The binder covers a surface of a bacterial DUF2442 domain-containing protein made of short helices, strand residues and loops, where hydrophobic side chains lie among acidic ones. It is a helical minibinder of 84 residues.

Target sequence: MLSPHVVELEVQEPYKLWLRFDDGITGIVDLSDSAALGGVFAAWTDQDFWRSAHIVADSGAVAWGDGTEVDVCPQSLYLDVTGQSFDELSSEDLPAIAD

Starting binder: SKKYREELEEKLKTLGRLMMKYGKLLPKSFIEKYKELSVKALKEGMTEEIKEEFRELEESVKKRLENVPEAIKELEEVIKELLQ

Folding the sequences together gives this model.
Amino acid sequence: MLSPHVVELEVQEPYKLWLRFDDGITGIVDLSDSAALGGVFAAWTDQDFWRSAHIVADSGAVAWGDGTEVDVCPQSLYLDVTGQSFDELSSEDLPAIAD
Amino acid sequence: SKKYREELEEKLKTLGRLMMKYGKLLPKSFIEKYKELSVKALKEGMTEEIKEEFRELEESVKKRLENVPEAIKELEEVIKELLQ
């Protein structure tokens, strides 16, 4: 089962992250649209909080602060970087298991 | 049956596509739970227990989508079809 993990992270401004995944793919994601929505992401307007971004070792996700309130799943970041579709990512997970 | 499984698989993929459309808003726990429930549903069928777990997942995602009402509407429609 393919499950992308972020293994390297560089915080950039405004609201950008440079990422490396465990398969070697790299890219920049832009989270400014999410930041503009507010809600849980309103905390990103505090630049010290934004700079607190870190990798969650178990899941390969990115989290901010103590990791309990604000995080983003690694699958969505991977699709954004690669331009792949959910169907391309999921073809190894769902159909293979069902068979 | 094979037809039932194919229809269920397509409904699950529709949910996955919707969630990845809004994926940068979603917590890491959503994807893990979605995958777990999808595997269970394809192996066991949409039992009442599994349906309730999908409803709980829907509720958790709605908190992340509170400022995106069109996403909530889309999610409600997709979950309704999945759980019929």
């Amino acid at each position: 089962m393919l499950s992308p993990h972020v293994v390297e992270l560089e915080v950039q401004e405004p609201y950008k992250l440079w990422l490396r995944f465990d398969d070697g793919i790299t890219g920049i994601v832009d989270l400014s649209d999410s930041a503009a929505l507010g809600g849980v992401f309103a905390a990103w307007t505090d630049q010290d909080f934004w700079r607190s971004a870190h990798i969650v070792a178990d899941s390969g996700a990115v989290a901010w602060g103590d990791g309990t309130e604000v995080d983003v799943c690694p699958q969505s970041l991977y699709l954004d970087v690669t331009g792949q579709s959910f169907d391309e990512l999921s073809s190894e997970d769902l159909p293979a298991i069902a068979d | 049956s094979k037809k039932y499984r194919e229809e269920l698989e397509e409904k699950l993929k529709t949910l996955g596509r919707l969630m990845m459309k809004y994926g940068k808003l979603l917590p890491k726990s959503f994807i893990e739970k979605y995958k777990e429930l999808s595997v269970k549903a394809l192996k066991e069928g949409m039992t009442e227990e599994i349906k309730e777990e999908f409803r709980e997942l829907e509720e958790s995602v709605k908190k992340r989508l509170e400022n995106v009402p069109e996403a909530i509407k889309e999610l409600e429609e997709v979950i309704k079809e999945l759980l019929q």

All structures and binding changes here are computed by a model, and none is measured. Each step mutates the baseline, meaning the best design so far, and is compared with it.

What does E32A do in the binder's second helix? It is predicted to be neutral, so the starting design remains the baseline. Glu32 only grazes target Ser59, and alanine makes no lasting contact. A few contacts loosen elsewhere, but the glutamate seems to contribute little.

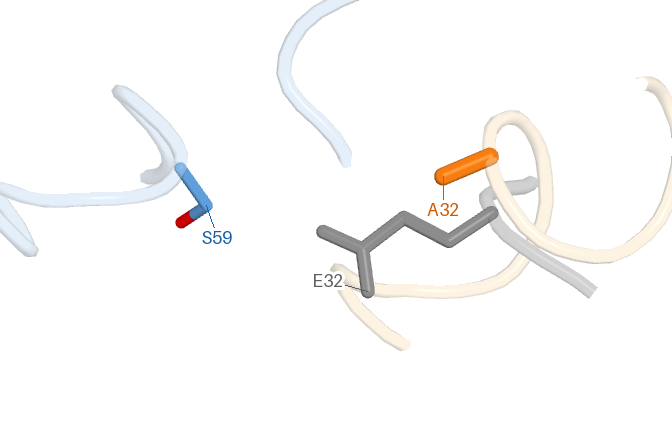
E32A beside target Ser59, with the old side chain gray, the new one orange and target residues blue. Here and below, any dashes link polar atoms that lie close in one sampled model; only those that persist from model to model count as bonds in the text.

How does K13M, in the first helix, fare? It comes out ahead in the prediction and becomes the baseline. Lys13 only brushes target Phe86, Leu94 and Pro95, whereas methionine packs against Phe86, Asp87 and Leu94. A flexible, uncharged chain probably suits this largely hydrophobic patch better than a charged tip does.

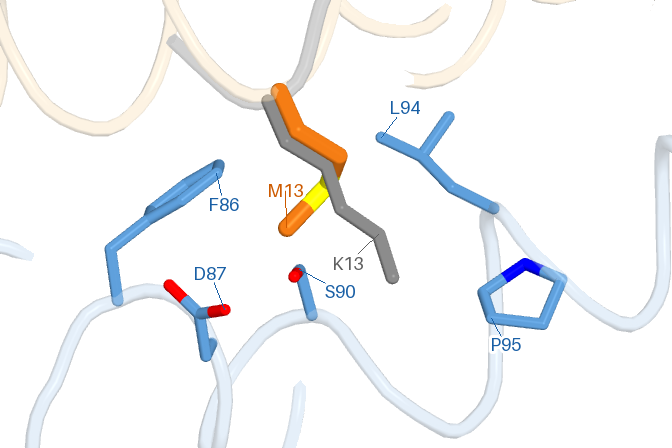
K13M with target Phe86, Asp87, Ser90, Leu94 and Pro95.

What happens with E9H/K24F/K28N? The trio is predicted to be beneficial, and all three mutations carry forward. In the first helix, His9 hydrogen-bonds to the backbone of target Leu94 and rests on Ile97, where glutamate made little contact. Phe24 gives up lysine's salt bridge to target Asp80 and hydrogen bond to the Asp30 backbone, settling against Val29, Leu31, Val72, Ser76, Leu77 and Asp80.

In the second helix, Asn28 loses lysine's salt bridge to target Asp71 but keeps the backbone hydrogen bond to it, bonds to Ser59 and packs on Ala61 and Cys73. Because the mutations arrive together, none can take the credit alone.

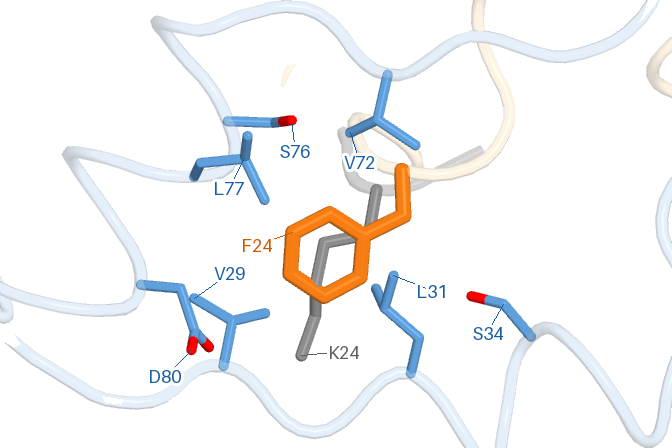
K24F with target Val29, Leu31, Ser34, Val72, Ser76, Leu77 and Asp80.

Where does M20F/F24K leave the design? The prediction puts it level with the baseline, which stays. In the first helix, Phe20 covers the same target residues as methionine: Gln75, Ser76, Leu79 and Phe86. Lys24 recovers its bonds to target Asp30 and Asp80, while binder Arg64 loses its hold on target Asp71. Both sites may accept either residue, though a gain at one could mask a loss at the other.

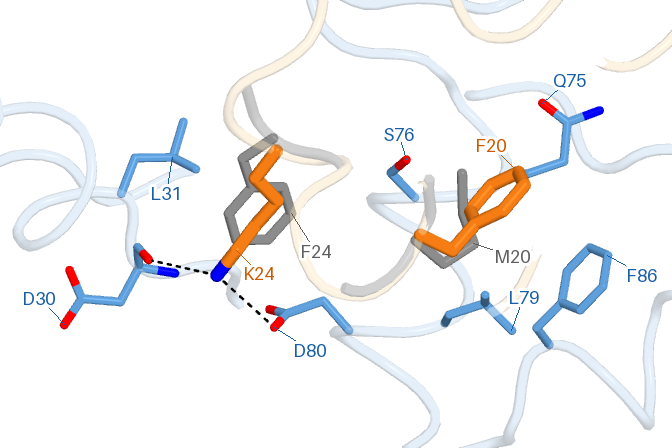
M20F/F24K with target Asp30, Leu31, Gln75, Ser76, Leu79, Asp80 and Phe86.

What is the effect of V39I in the second helix? It is predicted to be neutral and is not kept. Valine and isoleucine alike barely reach target Asp93 and Leu94, so the added carbon has little to pack against. New contacts from binder His9 and Leu42 bring no evident gain.

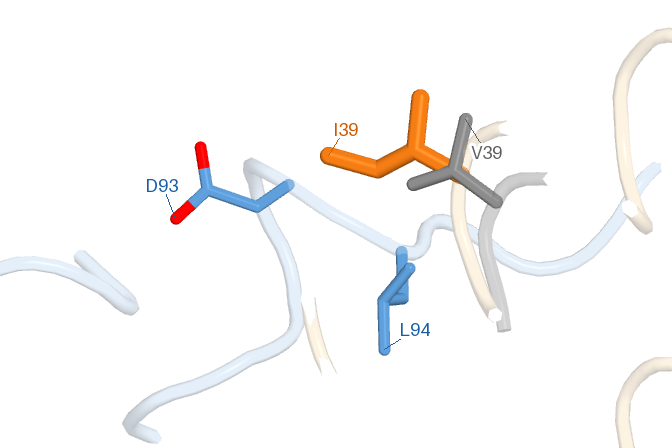
V39I near target Asp93 and Leu94.

How does the design respond to M20E? It falls far behind in the prediction, and Met20 stays. Glutamate hydrogen-bonds to target Ser76 and still meets Leu79 and Phe86, but loses methionine's packing on Gln75 and Ser76. The likely cost is a negative charge placed against hydrophobic residues on an already acidic target, which the hydrogen bond does not repay.

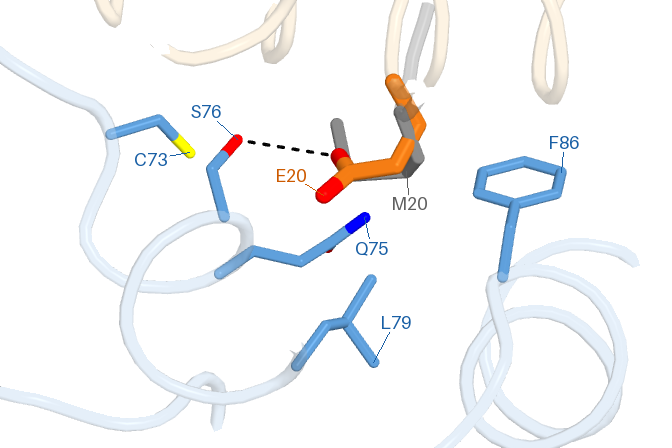
M20E with target Cys73, Gln75, Ser76, Leu79 and Phe86.

What comes of M20F/Y34L/V68E? The combination is predicted to be deleterious and is dropped. Phe20 keeps methionine's partners and adds target Cys73. In the second helix, Leu34 loses tyrosine's packing on target Phe86 and Leu94, and in a loop, Glu68 barely reaches the target Leu37 that valine rested on. Since Phe20 appeared earlier in a neutral pair, the lost packing at 34 and 68 is the likelier cause, though neither mutation is tested alone.

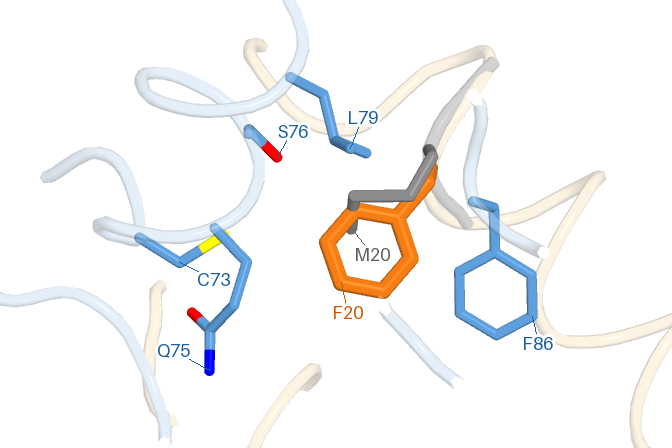
M20F with target Cys73, Gln75, Ser76, Leu79 and Phe86.

What about L26K, in the loop between the first two helices? It comes out far behind in the prediction, leaving the baseline as it is. Leucine hardly touches target Asp71, and lysine only skims Asp71 and Cys73, so direct contacts explain little. Nearby, however, binder Phe24 shifts off target Val29, Ser76 and Leu77 toward Phe41. Leu26 may hold the loop in a shape that seats its neighbours.

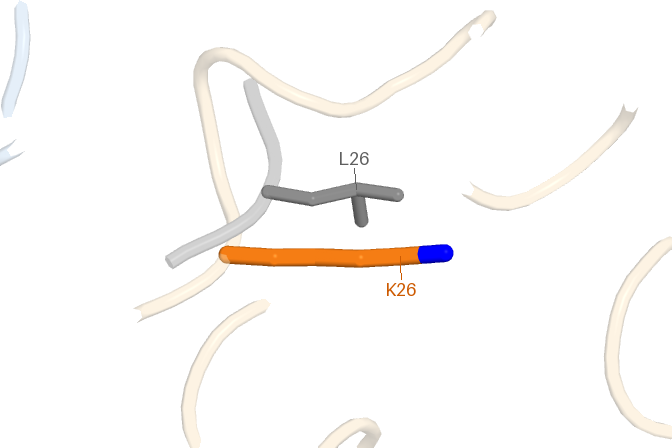
L26K, with no target residue close enough to be drawn.

How does G23Y play out in the first helix? The mutation is predicted to be strongly deleterious and is discarded. Gly23 lightly touches target Cys73 and Ser76, while tyrosine packs on Ser76 and Asp80 and hydrogen-bonds to the latter. Yet binder Met20 loses target Gln75, and binder Phe24 loses target Val29. The ring probably takes up room that the helix needs to lie close.

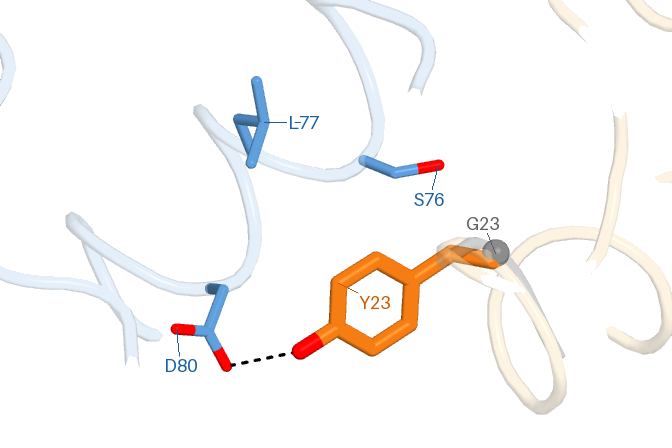
G23Y with target Ser76, Leu77 and Asp80.

What does N28M change? It comes out behind in the prediction, so asparagine remains. Methionine keeps the backbone hydrogen bond to target Asp71 and packs on Ser59, Ala61, Cys73 and Pro74, but the hydrogen bond to Ser59 is gone. This site may prefer a polar side chain, as both asparagine and the original lysine are, to extra hydrophobic coverage.

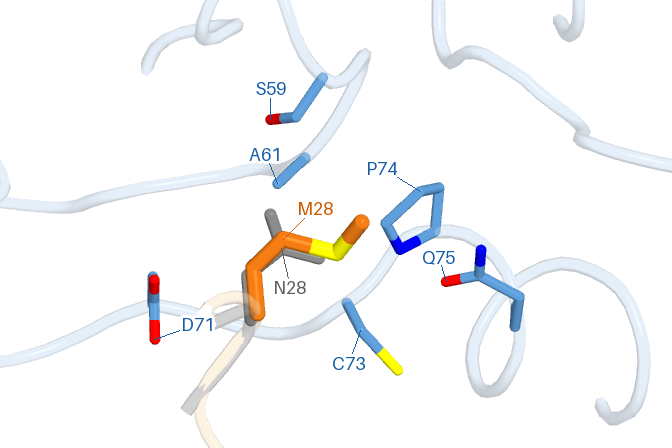
N28M with target Ser59, Ala61, Asp71, Cys73, Pro74 and Gln75.

And R17F, in the first helix? It is predicted to be deleterious, and the baseline keeps arginine. Arg17 both lies against target Phe86 and forms a salt bridge with Asp87. Phenylalanine touches both residues but cannot pair with the charge, a plausible reason for the decline. Binder His9 and Tyr34 also lose contacts with target Leu94.

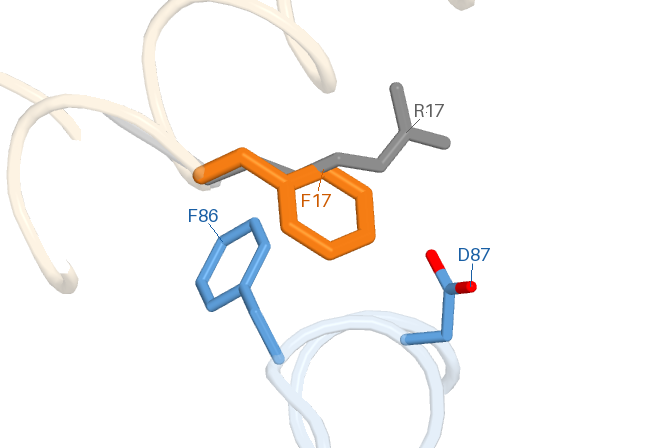
R17F with target Phe86 and Asp87.

What follows from G16L, in the same helix? The prediction places it far behind, and it is set aside. Leucine packs on target Phe86, which glycine only grazed, but binder Met13 loses target Asp87, Met20 loses target Leu79, and His9 loses its bond to the target Leu94 backbone. As at position 23, added bulk seems to disturb a close fit.

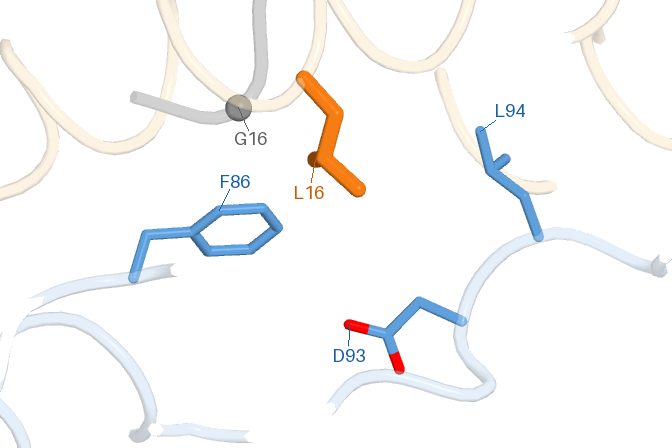
G16L with target Phe86, Asp93 and Leu94.

How does R5D fare near the start of the first helix? It is predicted to be neutral, and the baseline is unchanged. Arg5 rests on target Ile97, whereas aspartate has no stable partner. That even a charge reversal passes suggests this contact with the target's tail matters little.

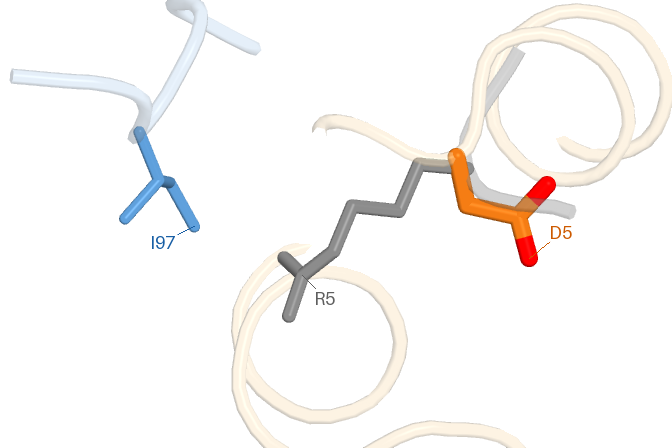
R5D near target Ile97.

What is the result of E6K/Q84S? The pair comes out ahead in the prediction and joins the baseline. Glu6, in the first helix, barely meets target Ile97, and Lys6 has no steady contact. Neither glutamine nor serine engages the target from the binder's C-terminus. The contacts do not explain the gain. A more positive binder might suit the acidic target, but the neutral R5D gives that idea no support.

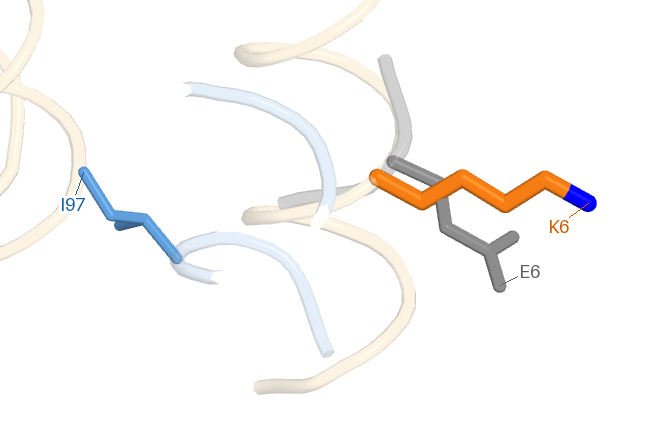
E6K near target Ile97.

What happens with M20V/N28I? The pair is predicted to be strongly deleterious and is not adopted. The shorter Val20 retains target Leu79 and Phe86 but no longer reaches Gln75 or Ser76. Ile28 keeps the backbone bond to target Asp71 and the packing on Cys73, trading Ala61 for Pro74. Lost reach at 20 and lost polarity at 28 would both fit earlier steps, but their shares cannot be separated.

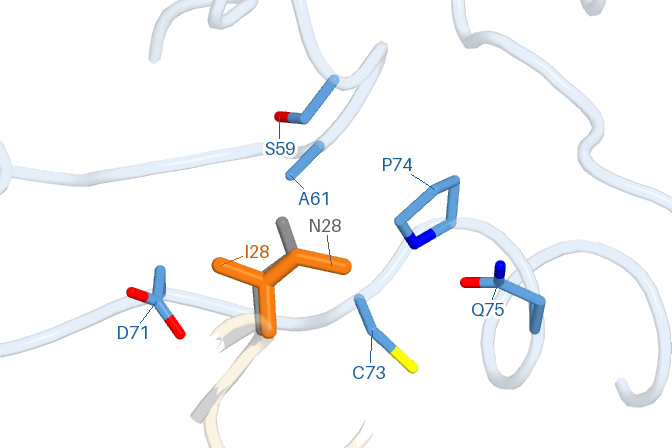
N28I with target Ser59, Ala61, Asp71, Cys73, Pro74 and Gln75.

How does L25I do at the end of the first helix? It is predicted to be beneficial and becomes the baseline. Isoleucine packs on target Leu37 and Phe41 just as leucine did, while binder Arg64 loses its contact with target Phe41. The different branching may fit this hydrophobic patch better, though the contacts show no clear reason.

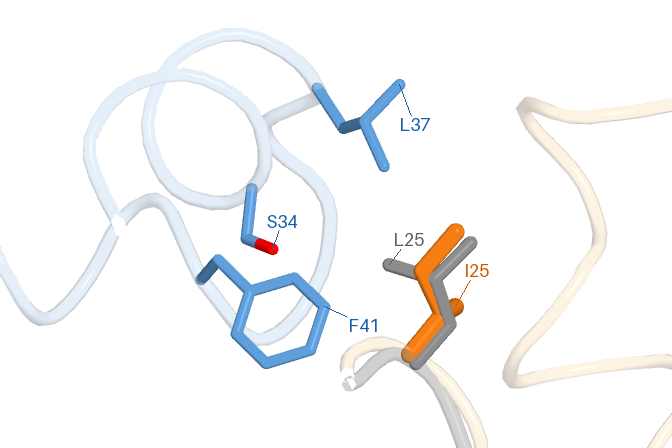
L25I with target Ser34, Leu37 and Phe41.

The best design overall carries E6K/E9H/K13M/K24F/L25I/K28N/Q84S. It comes out far ahead of the start in the prediction, and its interface is modelled with confidence.

Final binder: SKKYRKELHEKLMTLGRLMMKYGFILPNSFIEKYKELSVKALKEGMTEEIKEEFRELEESVKKRLENVPEAIKELEEVIKELLS

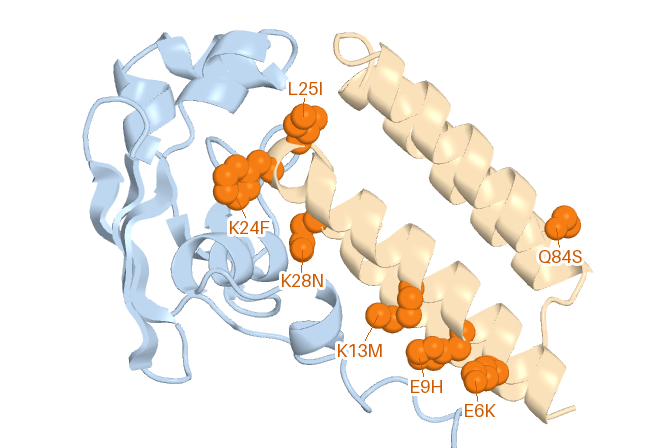
The whole final complex, with the target pale blue, the binder pale orange and side chains that differ from the start as orange spheres.

For this target, the predictions favor a first helix that lies close and presents hydrophobic side chains. That means methionine at binder position 13 against target Phe86, a long nonpolar residue at 20 spanning target Gln75, Ser76, Leu79 and Phe86, and isoleucine at 25 on target Leu37 and Phe41. Phenylalanine at 24 fits among target Leu31, Val72 and Leu77, although lysine paired with Asp80 may also serve.

Around this core, they favor Arg17 paired with target Asp87 and a polar residue such as asparagine at 28, whose backbone bonds to target Asp71. With less direct evidence, they support keeping Tyr34 on target Phe86, Val68 on target Leu37 and Arg64 paired with target Asp71. Binder positions 5, 32 and 39 tolerate the changes tried.

The predictions argue against bulk in place of Gly16 or Gly23, a negative charge at 20, lysine in place of Leu26, and hydrophobic replacements at 17 or 28. Even a mutation that adds contacts of its own can come out behind when its neighbours lose theirs.